Designing a nanobody against an SIS domain-containing protein

The target, an SIS domain-containing protein from Candidatus Coproplasma, has this sequence: MENKSKAESYIGFCLRARKITLGTGAVDCLKRGVCLIIVCSTGSQNCFSLAQKFARRHSCPLMVCHCGLGRAVNKPGCKIAAVTDFQLAKAIVGAADENFELYAGGIN

The starting nanobody has this sequence: QVQLVESGGGLVRTGGSLRLSCAASGSNSSILQAKWYRQAPGLQREWIATIYNTGKIRYASSVEGRFTGSRENEETVYLYLNNLEPEDTAVYYCEVIVLGTFRAYWGQGTQVTVSS

Computed backbone of the complex, before any changes:
């Protein structure tokens, strides 16, 4: 039986609280309040480069989801998401593991 | 303020071993995640290993089986370098993300030189 990671559970809270924006276009339109960028490992190199750009733009960390971001956010095909709540982003970052790998993004 | 202290580099012959260490100190210095990188002269920085908060470790294919990471405690991680080859000559760096502020810190690097 596969155990759901703590990061995935916090992402679930973000969905219910409407504190996560899904998709490249929607994330690109965000002007403030972005606290964490999450990108799917199955995304293209262009997708990864864009996620890095978003993380730098918002001075926030970057997280790579290796276990299927679309499944985690219940939106098939989703390659990029932005968490827009600081406490939830901090909780997700603190739960980083091999399936939700943390990178500095724009915080260094 | 968090400080990082890297150590363990040096000069060894082919087939030798070294233990690199990366120790964080200061307030809120618990390591959430550590990454080891290396940079050889004239080359781009290469990712070597990631040590997760869970204790799981991932390795680059170029070093798997020869290098072993470990987490000593909440403030210290190691990288054991075994069966060293001249191609492993590089400055080795540790990047840590600490719990509490989730800030990233880099060490100054430690030189590893492998002679024939």
């Amino acid at each position: 039986m596969e155990n759901k990671s703590k990061a995935e559970s916090y992402i679930g809270f973000c969905l219910r609280a409407r504190k996560i924006t899904l998709g490249t276009g929607a994330v690109d339109c965000l002007k403030r309040g972005v606290c964490l960028i999450i990108v799917c490992s199955t995304g293209s190199q262009n997708c990864f480069s864009l996620a890095q750009k978003f993380a730098r733009r918002h001075s926030c960390p970057l997280m790579v989801c290796h276990c299927g971001l679309g499944r985690a956010v219940n939106k098939p095909g989703c390659k990029i998401a932005a968490v827009t709540d600081f406490q939830l982003a901090k909780a997700i970052v603190g739960a980083a593991d091999e399936n939700f790998e943390l990178y500095a993004g724009g915080i260094n | 303020q968090v400080q990082l202290v890297e150590s363990g580099g040096g000069l060894v012959r082919t087939g030798g071993s070294l233990r690199l260490s990366c120790a964080a100190s200061g307030s809120n210095s618990s390591i959430l995640q550590a990454k080891w990188y290396r940079q050889a002269p004239g080359l781009q920085r290469e990712w070597i290993a990631t040590i997760y908060n869970t204790g799981k470790i991932r390795y680059a294919s170029s070093v798997e089986g020869r290098f072993t990471g470990s987490r000593e405690n909440e403030e210290t991680v190691y990288l054991y370098l075994n069966n060293l080859e001249p191609e492993d000559t590089a400055v080795y760096y540790c990047e840590v993300i600490v719990l509490g502020t989730f800030r990233a810190y880099w060490g100054q690097g430690t030189q590893v030189t492998v002679s024939s």

The target's site combines a helical face (Phe86, Ala89, Lys90, Val93, Gly94), an acidic loop (Asp97, Glu98), a strand (Glu101, Leu102, Tyr103) and the chain's tail. Numbering is sequential along each chain, without an antibody scheme. All structures and binding effects here are computed, and none is measured. Each candidate makes substitutions in the baseline, the best nanobody so far. Initially that is the starting design, which the model cannot place reliably on the target.

The first candidate, Q33V in CDR1, is less likely to bind, by the model. It trades a polar amide for a short hydrophobic branch, but neither version has a dependable pose from which to read a cause.

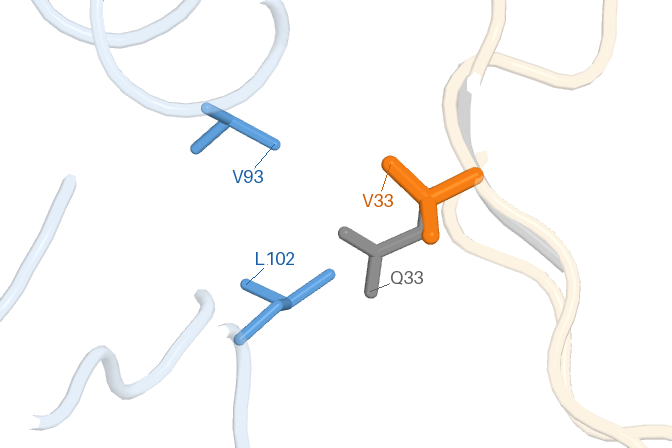
Q33V near target Val93 and Leu102, with the old binder laid onto the new pose and, as in all close-ups, the old side chain gray, the new one orange and target residues blue. These views use one predicted model apiece and draw its polar contacts as dashes; the discussion ignores those that don't recur across predictions.

N53D, in CDR2, also lowers the predicted chance of binding. An added negative charge might be unwelcome near an acidic loop, though with placement still uncertain this is a guess.

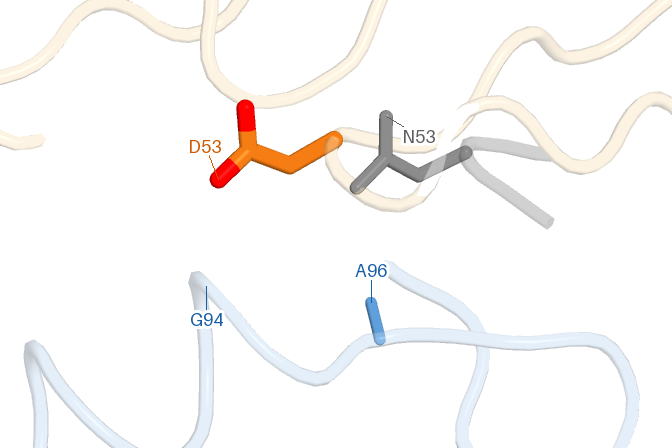
N53D with target Gly94 and Ala96.

Y52A/L99F removes a ring from CDR2 and adds one to CDR3, and the model finds binding less likely. The pose remains unresolved, and the two effects cannot be separated.

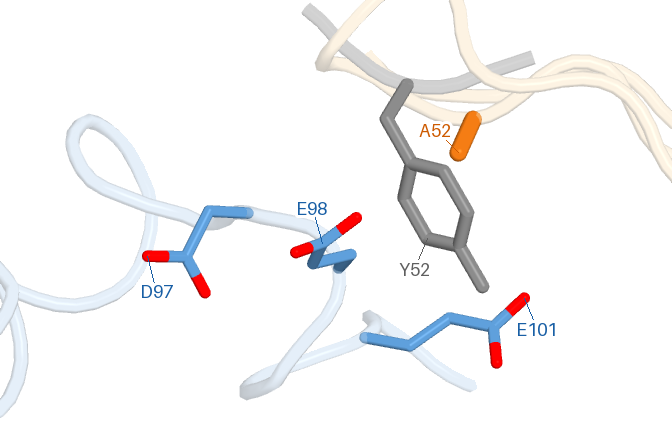
Y52A with target Asp97, Glu98 and Glu101.

With Y52F, the model rates binding far more likely, and this candidate becomes the baseline. A credible pose appears, with Phe52 lying against target Asp97, Glu98 and Glu101. Only a hydroxyl has been removed. Acidic side chains have nonpolar stems that a ring can rest on, and perhaps the hydroxyl has no good place among them.

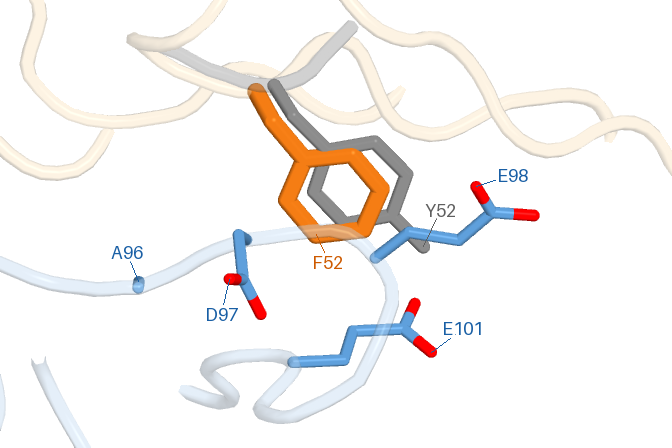
Y52F with target Ala96, Asp97, Glu98 and Glu101.

F52V makes binding far less likely, by the model. The reliable pose disappears. Valine is hydrophobic too, but presumably too short to cover the same surface. Taken with the tyrosine and alanine versions, this suggests a need for a broad, wholly nonpolar ring.

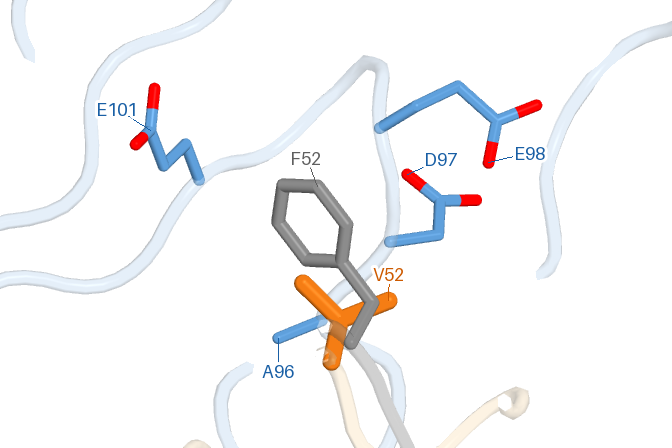
F52V with target Ala96, Asp97, Glu98 and Glu101.

R103G, in CDR3, leaves the predicted chance of binding about level, so the baseline stays. Arg103 only grazes target Ile107 and Asn108, and glycine still brushes Ile107. Meanwhile binder Ile97 reaches target Tyr103, and binder Phe102 reaches target Pro61 and Phe86, possibly offsetting a small loss.

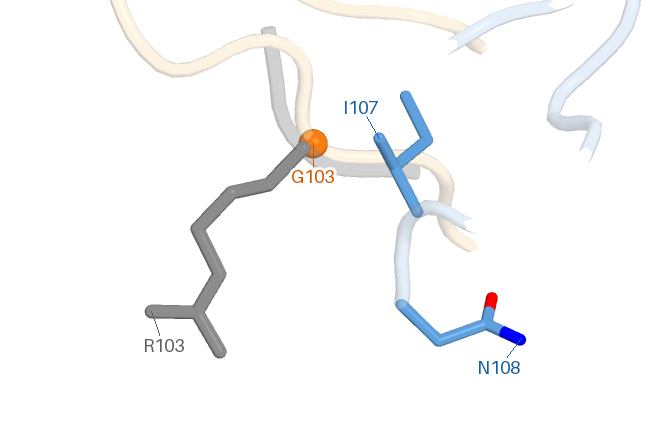
R103G with target Ile107 and Asn108.

Next door, A104S is about as likely to bind, by the model, and is not kept. The alanine's backbone hydrogen bond to target Asn108 gives way to faint contact with target Ala104 and Asn108. That bond to the tail apparently matters little.

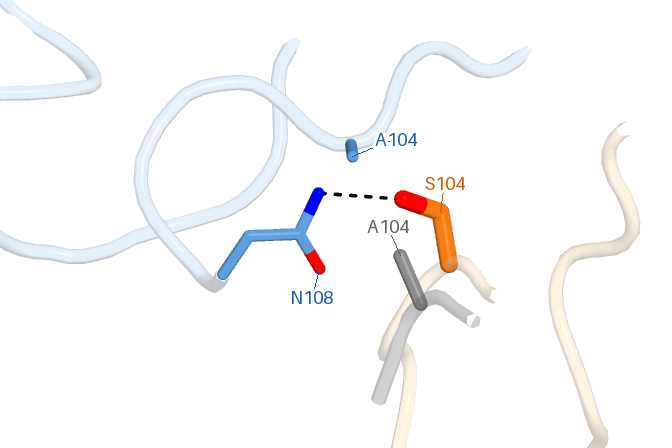
A104S with target Ala104 and Asn108.

I57V/F102Y, spanning CDR2 and CDR3, is more likely to bind, by the model, and both substitutions enter the baseline. Position 57 makes no lasting target contact in either form. Binder Phe102 rests on target Lys90 and Val93, while tyrosine also reaches Pro61, Phe86 and Ile107 and hydrogen-bonds to the backbone of target Cys35. Elsewhere, binder Lys56 gains a salt bridge to target Glu98, and binder Ile97 meets target Tyr103. A ring with a polar tip plausibly suits a hydrophobic patch edged by backbone, but neither substitution is tested alone.

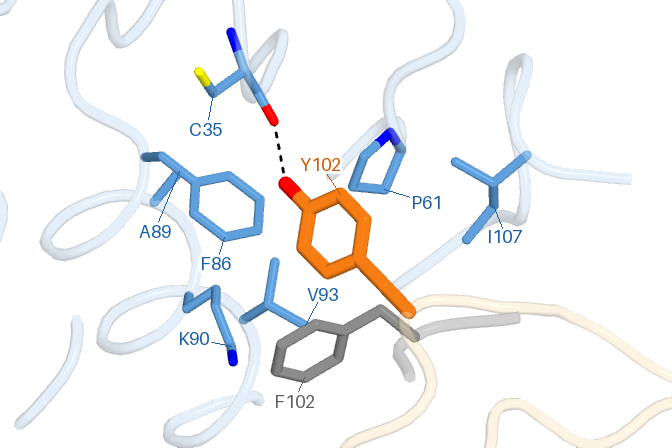
F102Y with target Cys35, Pro61, Phe86, Lys90, Val93 and Ile107.

For N53S/A104S, the modelled likelihood of binding falls sharply. Asn53 only skims the target, whereas Ser53 hydrogen-bonds to the backbone of target Val93, Gly94 and Ala96. Binder position 104 stays peripheral. However, binder Leu32, Lys35 and Thr50 lose contacts with target Gly94, Tyr103 and Glu101, respectively. The new bonds may pull CDR2 in at the expense of a better fit nearby. A104S was neutral on an earlier baseline, which casts suspicion on N53S without isolating it.

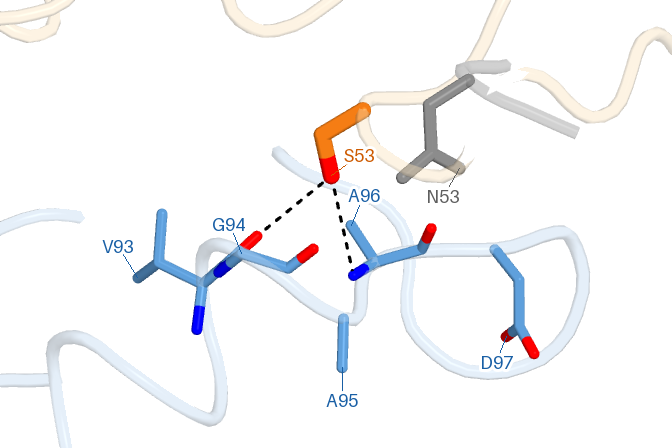
N53S with target Val93, Gly94, Ala95, Ala96 and Asp97.

The model judges K56H/I97V less likely to bind. In CDR2, histidine still touches target Glu98 but lacks the lysine's salt bridge. In CDR3, valine keeps target Leu102 but, one carbon shorter than isoleucine, misses Tyr103. Either loss could contribute.

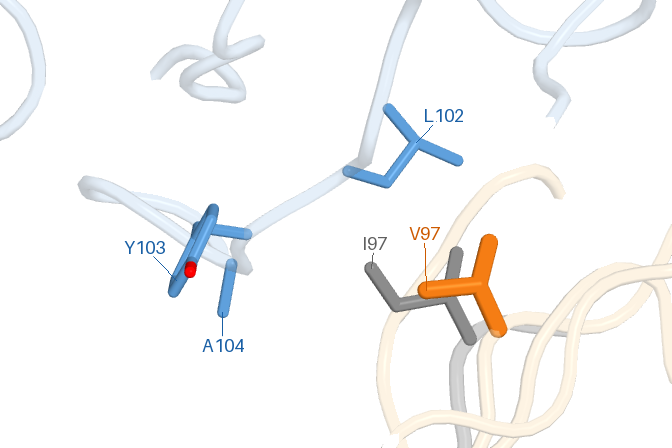
I97V with target Leu102, Tyr103 and Ala104.

T50I/R103K likewise reduces the predicted chance of binding. In CDR2, isoleucine touches target Glu101 but cannot supply the threonine's hydrogen bond, and Lys103 loses the arginine's light hold on the tail. The pose shifts: binder Arg58 gains a salt bridge to target Glu98, while binder Leu32, Lys35 and Phe52 each lose contact area. Depriving a carboxylate of a partner is a plausible cost, though the substitutions are not separated.

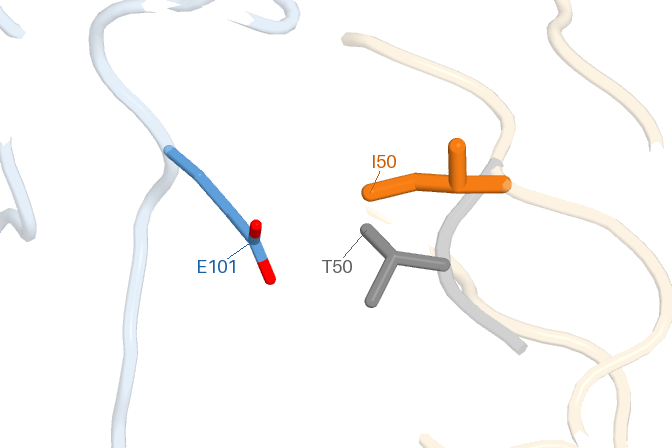
T50I with target Glu101.

K56G/V98S comes out more likely to bind, by the model, and becomes the baseline. Glycine gives up the salt bridge to target Glu98, and binder position 98, in CDR3, has no persistent target contact before or after. Binder Arg58 now lies against Glu98 instead of hydrogen-bonding to its backbone, and binder Leu99 gains contact with target Lys90. The loops may settle better, although the contacts do not say which substitution helps. The Lys56 salt bridge is evidently dispensable here.

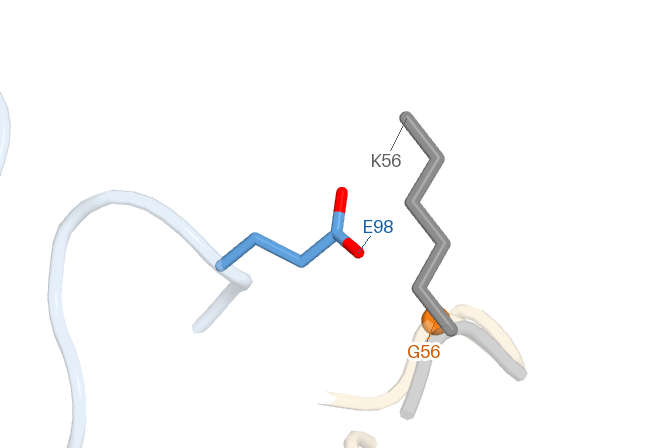
K56G with target Glu98.

L32Y/R58E is far less likely to bind, by the model. No trustworthy pose remains. In the baseline, CDR1's Leu32 nestles against target Val93, Gly94 and Leu102, where tyrosine may be too bulky. CDR2's Arg58 lies along target His66 and Glu98 and forms a salt bridge with Glu101, so glutamate would put like charges together. Either could be enough.

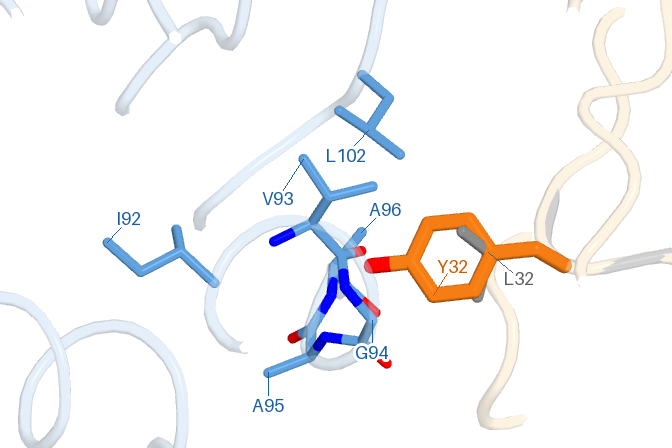
L32Y, laid onto the earlier design's pose, with target Val93, Gly94 and Leu102.

With R103S, binding becomes less likely in the model. Arginine now rests against target Asn108, whereas serine only brushes Ile107. Binder Ile97 and Leu99 also lose target Tyr103 and Lys90. Since glycine was tolerated earlier, the arginine's value may depend on how CDR3 sits in this baseline.

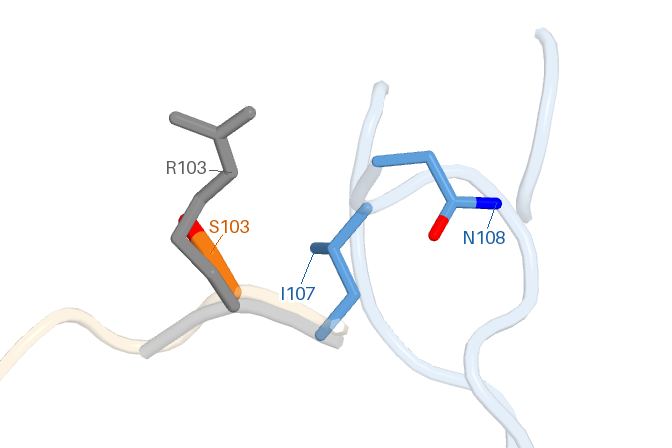
R103S with target Ile107 and Asn108.

R103P/A104S brings a large drop in the predicted chance of binding. Both new residues touch the tail only lightly, and the damage shows farther along CDR3: binder Leu99 loses target Lys90, and binder Tyr102 loses Phe86 and Lys90. Proline restricts the backbone and may misdirect the loop, though it is not tested alone.

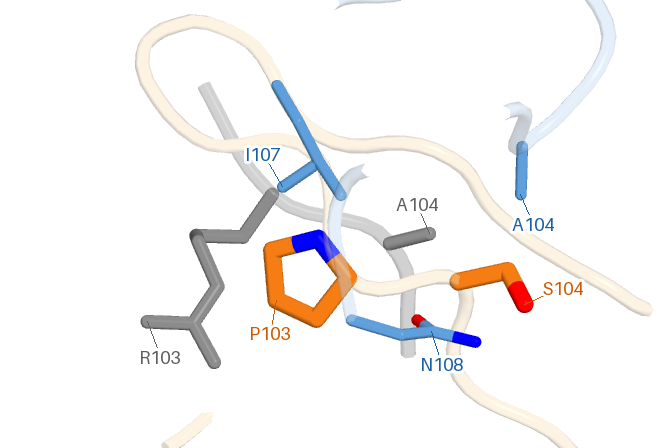
R103P/A104S with target Ala104, Ile107 and Asn108.

By the model, T50Y is far less likely to bind. Threonine touches and hydrogen-bonds to target Glu101, while the tyrosine version cannot be placed with confidence. Tyrosine has a hydroxyl too, but at the end of a large ring. Together with the isoleucine result, this suggests the position needs both small size and a hydrogen-bond donor.

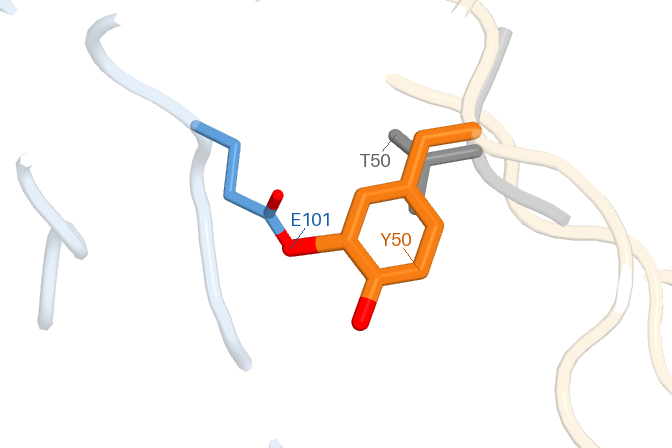
T50Y with target Glu101.

The model also puts K35N/Y102G far lower in its likelihood of binding. Again there is no reliable pose. Lys35, in CDR1, forms a salt bridge with target Glu101, hydrogen-bonds to the backbone of target Leu102 and lies against Tyr103; asparagine lacks its charge and reach. Glycine removes the ring covering target Pro61, Phe86, Lys90 and Val93. Two apparent anchors go at once, so their shares are unknown.

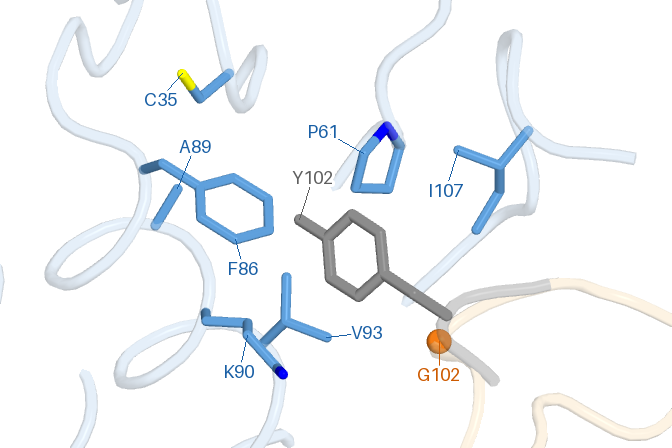
Y102G, laid onto the earlier design's pose, with target Cys35, Pro61, Phe86, Lys90 and Val93.

T54N, in CDR2, is less likely to bind, by the model. Threonine just grazes target Asp97, and asparagine gains a hydrogen bond to Glu98. Yet binder Leu99 loses target Lys90, and binder Tyr102 loses Phe86. An exposed hydrogen bond competes with water and may not repay lost packing.

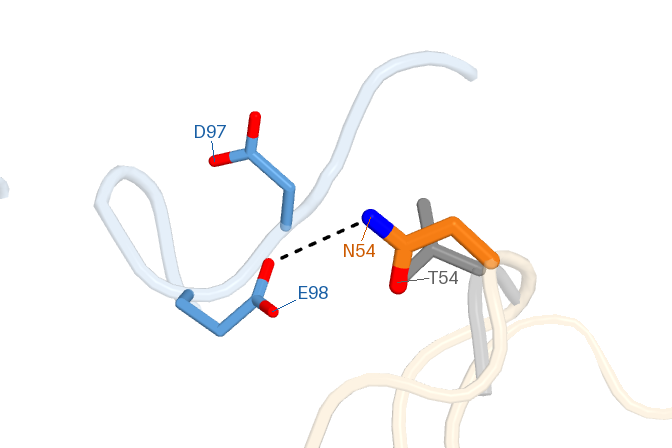
T54N with target Asp97 and Glu98.

The best design overall carries Y52F/K56G/I57V/V98S/F102Y. It has a confidently predicted interface and is far more likely to bind than the start, by the model.

Its sequence is: QVQLVESGGGLVRTGGSLRLSCAASGSNSSILQAKWYRQAPGLQREWIATIFNTGGVRYASSVEGRFTGSRENEETVYLYLNNLEPEDTAVYYCEVISLGTYRAYWGQGTQVTVSS

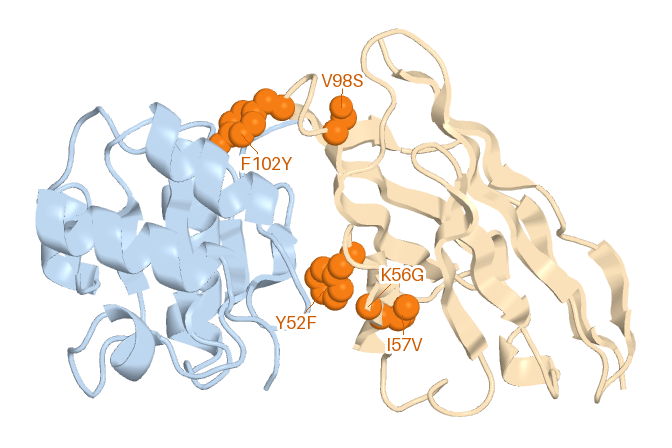
The final complex, with the target pale blue, the binder pale orange and side chains that differ from the start as orange spheres.

The predictions favor a binder that covers the target's acidic stretch with phenylalanine at position 52, the best-supported single choice. Around target Glu101, they favor positive charges from binder Lys35 and Arg58 and a small hydroxyl from Thr50. Binder Gln33 hydrogen-bonds to the backbone of target Leu102, while the aliphatic Leu32, Ile97 and Leu99 cover the neighboring strand and helix. Binder Tyr102 supplies an aromatic ring for target Pro61, Phe86, Lys90 and Val93, although its earlier bond to Cys35 does not persist, and Arg103 is best retained beside target Asn108. Several of these preferences rest on paired substitutions and are less certain.

The predictions argue against tyrosine or small residues at binder position 52, bulk at 50, and probably bulk at 32, negative charge at 58 and proline at 103. They also discourage new hydrogen bonds at the rim of the interface when these cost packing elsewhere.